Substitutions in a nanobody modelled against Lactococcus phosphoglycerate mutase

The target, phosphoglycerate mutase from Lactococcus, had the sequence: MKIYFVRHGKTQWNQERRLQGMTGDSPLLPEALVEIAALGDYLTDIKFDAIFSSPAKRAIDTATILSEHNHAPRDIVRKTELFEWNLGVFEGMLIEEAHQKDPENMAAFRHHPEQFWGNPIGAENLADVYRRFVRFMDWLSKQNYEHVLVVSHGAFLSSTIKLLTGTPIGELRPGGVGLANNTLSIVEYDGETYSLTHWNEKHGR

The starting nanobody had the sequence: QVQLVESGGGLVQAGGSLRLSCAASGFTSRGSLTYWYRQAPGKEREWVAAISSPSDSTEYADSVKGRFTISRDNAKNTVYLQMNSLKPEDTAVYYCYVVTTDDYWGQGTQVTVSA

In silico complex, binder last:
Amino acid sequence: MKIYFVRHGKTQWNQERRLQGMTGDSPLLPEALVEIAALGDYLTDIKFDAIFSSPAKRAIDTATILSEHNHAPRDIVRKTELFEWNLGVFEGMLIEEAHQKDPENMAAFRHHPEQFWGNPIGAENLADVYRRFVRFMDWLSKQNYEHVLVVSHGAFLSSTIKLLTGTPIGELRPGGVGLANNTLSIVEYDGETYSLTHWNEKHGR
Amino acid sequence: QVQLVESGGGLVQAGGSLRLSCAASGFTSRGSLTYWYRQAPGKEREWVAAISSPSDSTEYADSVKGRFTISRDNAKNTVYLQMNSLKPEDTAVYYCYVVTTDDYWGQGTQVTVSA
């Protein structure tokens, strides 16, 4: 099975550098729609057996454009397991403002998610995020799909895919380089092992 | 039926060592993430150490780094916490927390470090 993971296109809060997690949301930028359409054209000849998305509108709208640009469009199936990291009371805050309030914990969130402590702010920990990802992946592996499109979020995918495919737990988000908006990452499952074959790839304009 | 059973706690003098065990039954450790947490009386639960399934990579809280070692024996489906150079401030109930398709907490094992 090949699983095509896409981080949703760039949003207003991404542009503003606001924390956009499970409960926060903002619309896709107009230029993001063009970039998503280009990625959709790149994927157009792949017949997806299913298309899954985070229930967040920014992810649903991305998945919808990708499906509409495919020669074999499909309905989008929502999966709550695919939500972005819940950031609790920090949702919608400027990244710099959150860092000033809790510099060590926000540095942990960005670079060492295994050390991030979300409980005081009502946020998820890596364990919570990984549990819902593994639940989704285990369920998905039993569906006998060949090609699957999955649209989700940057903090979620960058930690969960890496951890499942064997990246050391202390190296999930090195150097501040995460998963960019509207990028393709491909995981292959042979019935035993998940292998990361493509990471953070930008296609089209 | 899934169970986590912690063992190896007890009373020890400062500078001593203990080895905690977390034996899992009824699930595979494939794709798992395992934490040791601890909770001292009147304090919030805090993380101590973590180990991931595919890579066997480990991370530690700063307060235990260099003194504690987390490890896994896949044949026994068991995770260990080797605790060396114990201090009175390490006194707590230690919990094993295993994350797979579901999450599982052990019952806890008491560690008491006397001065």

The site combined a helical surface, bearing Ala127, Tyr130, Arg131 and Arg135, with a loop from Gly166 to Gly170. The nanobody's CDR1 lay against Ala127 and Tyr130, CDR2 followed the loop, and CDR3 met the arginines, while its framework touched Gln115 and Trp117. Numbering is sequential along each chain, without an antibody scheme; residues cited from 114 upward are the target's, and lower numbers the nanobody's. All structures and outcomes were computed, and none was measured. Each mutant was compared with the parent sequence, meaning the best design up to that point.

The first mutant combined G31L in CDR1 with P54F in CDR2. Gly31 had made a backbone hydrogen bond to the target's Tyr130, and Pro54 had rested on Gly166. Predicted binding was weaker. Leu31 lost the bond and met Val134 and Leu164, while Phe54 reached Tyr130, Leu163 and Leu164. These hydrophobic contacts brought no net benefit, although neither substitution could be blamed individually.

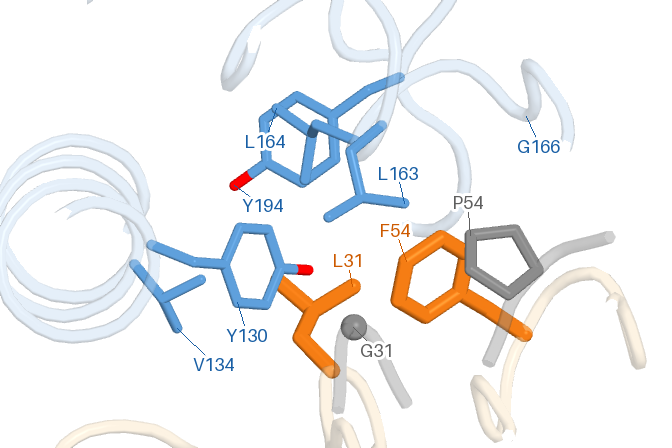
G31L and P54F near Tyr130, Leu163 and Leu164, with old side chains gray, new ones orange and target residues blue. Dashes in these pictures mark polar contacts in a single prediction; the description keeps to bonds found in a majority of the models.

G31R alone replaced the same Tyr130-bonded glycine, and was predicted to be neutral. Arg31 lay along Val134, Leu164 and Tyr194 and hydrogen-bonded to the Glu192 backbone, perhaps offsetting the lost Tyr130 bond. The parent sequence was retained.

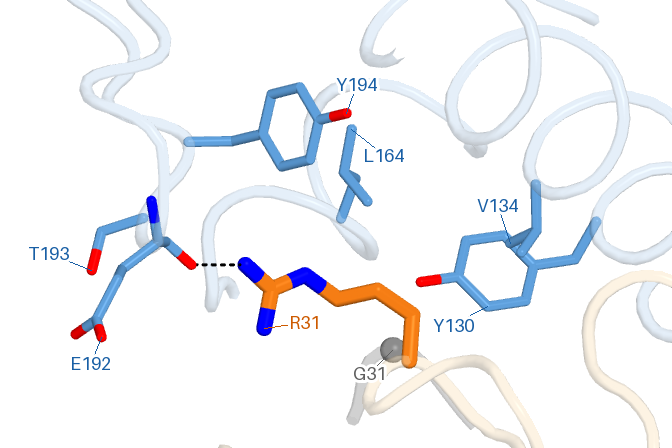
G31R beside the target's Tyr130, Leu164, Glu192 and Tyr194.

S55N in CDR2 was paired with T101A in CDR3. Ser55 had only grazed the target loop, whereas Thr101 touched Asp138 and bonded through its backbone to Arg135. This mutant outperformed in silico and became the parent sequence. Asn55 hydrogen-bonded to the Gly166 backbone, Ala101 kept the Arg135 bond and packed against that residue, and the nanobody's Tyr60 gained a backbone bond to Gln115. The longer amide plausibly suited the loop's exposed backbone, but the two contributions were not separated.

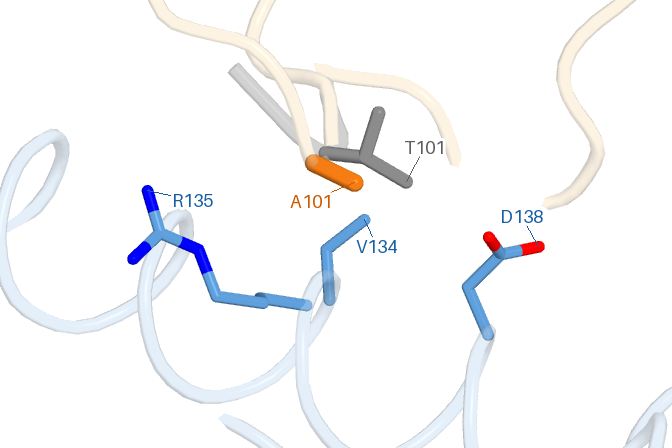
T101A with the target's Val134, Arg135 and Asp138.

Y35L replaced a CDR1 tyrosine that sat against the target's Ala127. Predicted affinity decreased. Leu35 still touched Ala127, but the Tyr60 bond disappeared. A broad ring may have covered this small target residue better than leucine could.

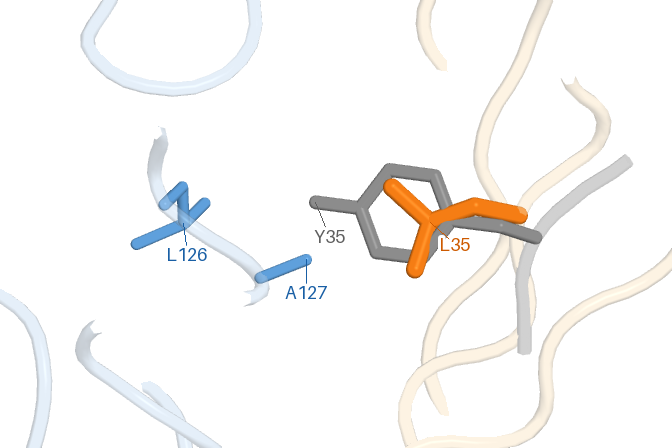
Y35L next to the target's Leu126 and Ala127.

S53V and T58S altered CDR2, where Ser53 had no consistent contact and Thr58 brushed Ile169. The pair was predicted to be deleterious. Val53 scarcely reached Leu163, Ser58 remained marginal, and the Tyr60 bond was lost as packing appeared elsewhere. The contacts offered no clear explanation.

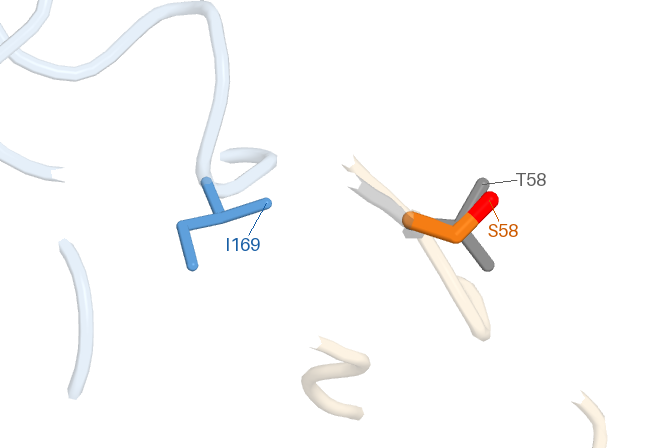
T58S near the target's Ile169.

A50S in CDR2 accompanied A101I. Ala50 had lightly touched Ile169, and Ala101 had been bonded to and packed against Arg135. Predicted binding was much weaker, and no reliable complex emerged. A bulky, branched residue may have crowded the Arg135 helix, though Ser50 could also have been responsible.

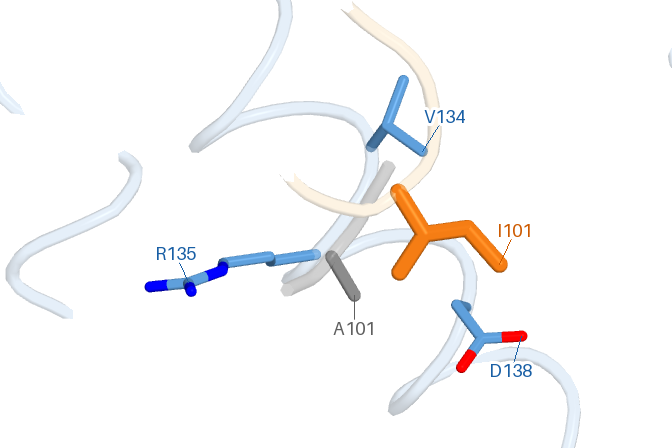
A101I with the target's Val134, Arg135 and Asp138.

V99A shortened a CDR3 residue lying against the target's Tyr130 and Arg131. The mutant underperformed in silico. Ala99 touched Ala127 and Arg131, and the Tyr60 bond was again absent. Valine's two additional carbons probably filled the space against this helix more completely.

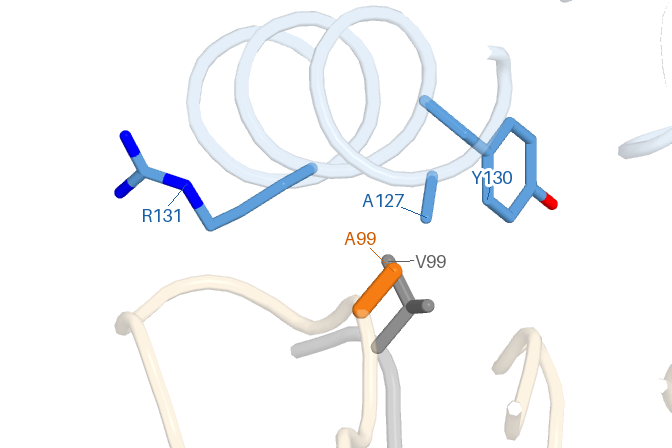
V99A against the target's Ala127, Tyr130 and Arg131.

R30K in CDR1 was combined with A101S. Arg30 had skimmed Glu192 and Thr193, while Ala101 held Arg135. Predicted affinity fell. Lys30 stayed peripheral, and Ser101 touched Val134 and Arg135 without the backbone bond; the nanobody also lost the Trp47 contact with Trp117, the Val99 contact with Tyr130 and the Tyr60 bond. A hydroxyl may have been poorly suited to the nonpolar surface around Val134.

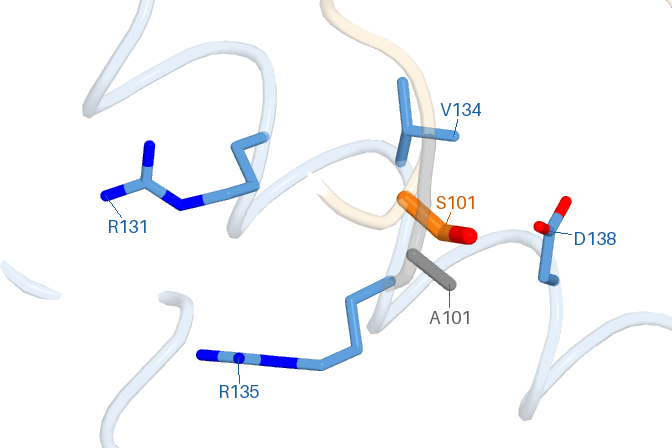
A101S among the target's Arg131, Val134, Arg135 and Asp138.

T58N and D103F changed the threonine at the edge of Ile169 and a CDR3 aspartate lying against Arg131. Together they were predicted to be strongly deleterious. Asn58 remained marginal and Phe103 still touched Arg131, while the Trp47–Trp117 contact and Tyr60 bond were lost. Removing a negative charge beside the target's arginines was the likelier cause, although it was not tested alone.

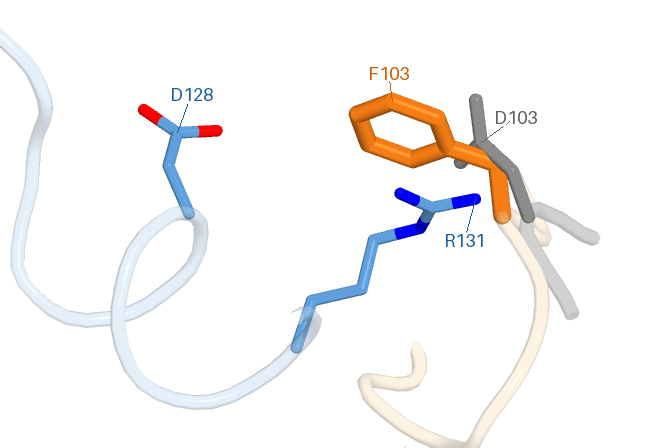
D103F beside the target's Asp128 and Arg131.

L33F in CDR1 was made with S52T in CDR2. Leu33 had packed against Tyr130, and Ser52 had slight contact with Leu163 and Ile169. Predicted affinity decreased sharply, and the nanobody could not be placed with confidence. Both substitutions added bulk, possibly more than this region could accommodate.

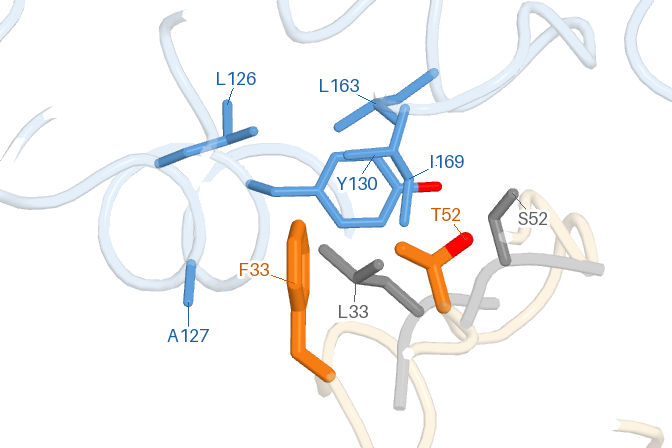
L33F and S52T near the target's Tyr130, Leu163 and Ile169.

R30K and T58S were then combined, at positions that had only fringed Glu192, Thr193 and Ile169. Predicted binding was essentially unchanged, and the parent sequence stood. Lys30 made no lasting contact and Ser58 still brushed Ile169. Their tolerance suggested that S53V and A101S had caused the losses in the earlier pairings.

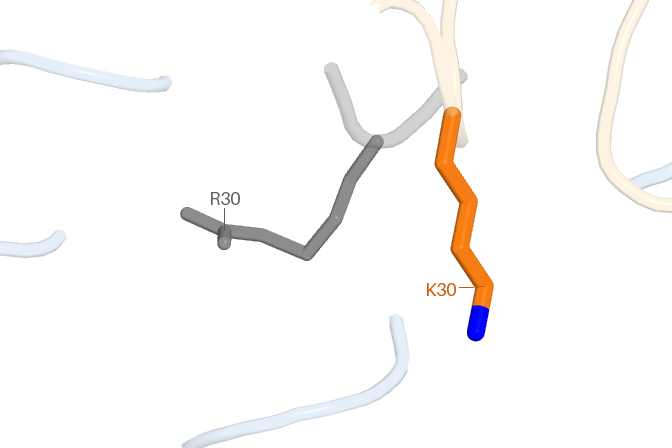
R30K with the old nanobody overlaid on the new pose and no target residue close enough to draw.

L33F and Y35Q replaced the CDR1 residues resting on Tyr130 and Ala127, respectively. The mutant underperformed severely in silico and gave no dependable binding geometry. Phe33 was now common to two such results, making crowding there plausible, but loss of the Tyr35 ring could also have contributed.

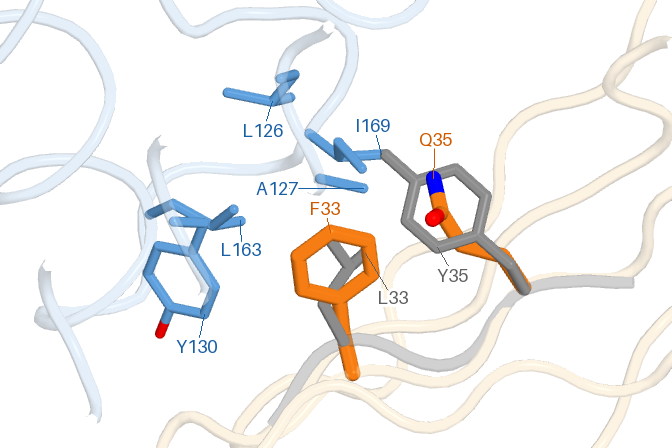
L33F and Y35Q with the target's Leu126, Ala127 and Tyr130.

S52N and S57F exchanged two CDR2 serines. Ser52 had grazed Leu163 and Ile169, while Ser57 lay on Pro168 and hydrogen-bonded to the Ile169 backbone. Predicted binding was far weaker, with no trustworthy model of the complex. Phenylalanine lacks a hydrogen-bonding side chain and may have obstructed the loop, though Asn52 could not be excluded as a cause.

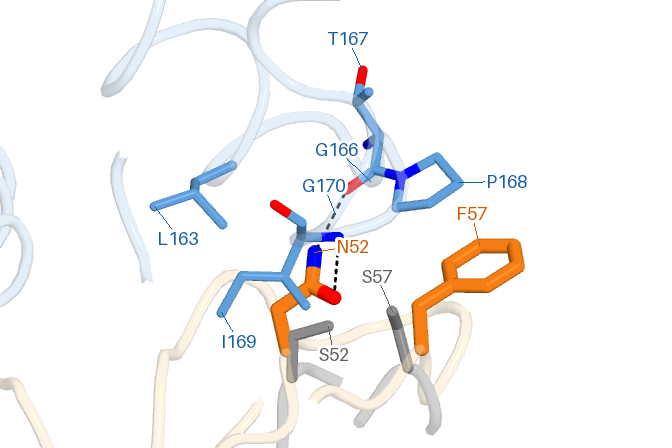
S57F and S52N along the target's Leu163, Pro168 and Ile169.

P54L replaced a CDR2 proline that had no stable target contact in the parent sequence. Predicted affinity increased, and the substitution was carried forward. Leu54 packed against Leu164, and the nanobody's Leu33 and Ser52 gained contact with Ile169. An aliphatic side chain of moderate size apparently reached a hydrophobic patch that proline had left uncovered.

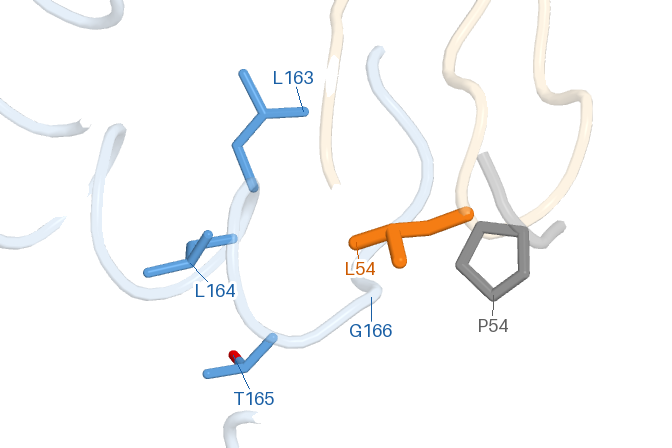
P54L beside the target's Leu163, Leu164 and Gly166.

G31R and T58S were introduced into this background, where Gly31 bonded to Tyr130 and Thr58 had no regular partner. The combination was predicted to be beneficial and became the parent sequence. This time Arg31 preserved the Tyr130 backbone bond while packing on Leu164 and Tyr194 and bonding to the Glu192 backbone. Asn55 added a bond to the Thr167 backbone, and Ser58 just reached Ile169. Both substitutions had appeared in neutral mutants, so the gain may have depended on their pairing or on the intervening substitutions.

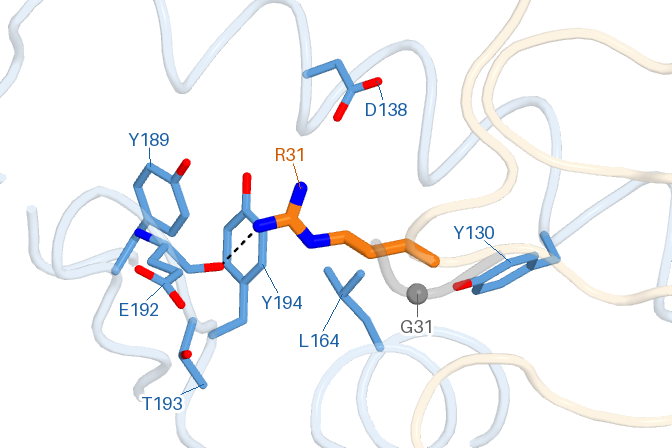
G31R among the target's Tyr130, Leu164, Glu192 and Tyr194.

L54W and S58L enlarged the leucine on Leu164 and the serine bordering Ile169. Predicted affinity dropped steeply. Trp54 met Tyr130 and Leu163 instead of Leu164, Leu58 stayed marginal, and Asn55 lost its Thr167 bond. As with Phe54, an aromatic ring may have been too large here, although neither was tested singly.

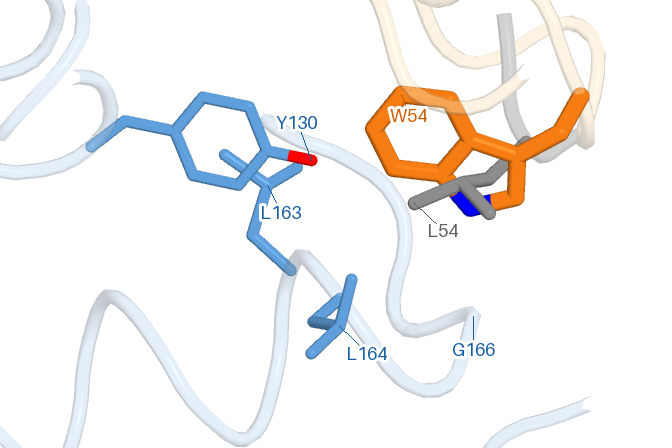
L54W with the target's Tyr130, Leu163, Leu164 and Gly166.

R30Q replaced an arginine that now hydrogen-bonded to the Glu192 backbone. The mutant performed comparably in silico and was not adopted. Gln30 made only glancing contact with Glu192, suggesting that this peripheral bond contributed little.

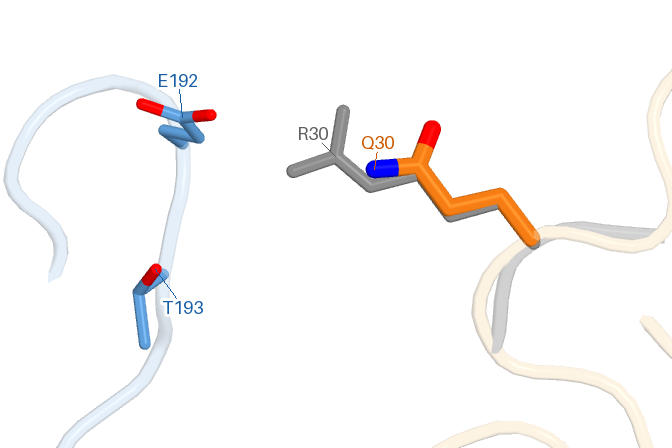
R30Q near the target's Glu192 and Thr193.

The best design overall carried G31R, P54L, S55N, T58S and T101A. Its interface was modelled with confidence, and its predicted binding was much stronger than that of the starting nanobody.

Its sequence was: QVQLVESGGGLVQAGGSLRLSCAASGFTSRRSLTYWYRQAPGKEREWVAAISSLNDSSEYADSVKGRFTISRDNAKNTVYLQMNSLKPEDTAVYYCYVVTADDYWGQGTQVTVSA

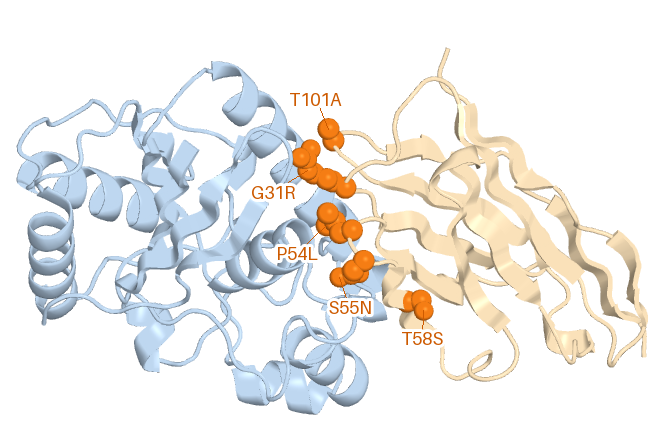
The final complex, with the target pale blue, the nanobody pale orange and side chains differing from the start as orange spheres.

The predictions favored a binder with closely fitted hydrophobic side chains: Leu54 on the target's Leu164, Leu33 on Tyr130 and Leu163, and Tyr35 and Val99 over Ala127. Along the target loop they favored compact polar residues, Asn55 and Ser57, bonding to its backbone. The target's Arg131 and Arg135 were matched by salt bridges from Asp103 and Asp102, with a small, nonpolar Ala101 alongside. Arg31 offered a long side chain reaching Tyr194 and Glu192, though its benefit appeared to depend on context, while positions 30 and 58 tolerated conservative changes.

The predictions disfavored smaller side chains at 35 and 99. Less certainly, because the substitutions came in pairs, they argued against aromatic rings at 33, 54 and 57, larger residues at 52, valine at 53, serine or isoleucine at 101, and loss of the negative charge at 103.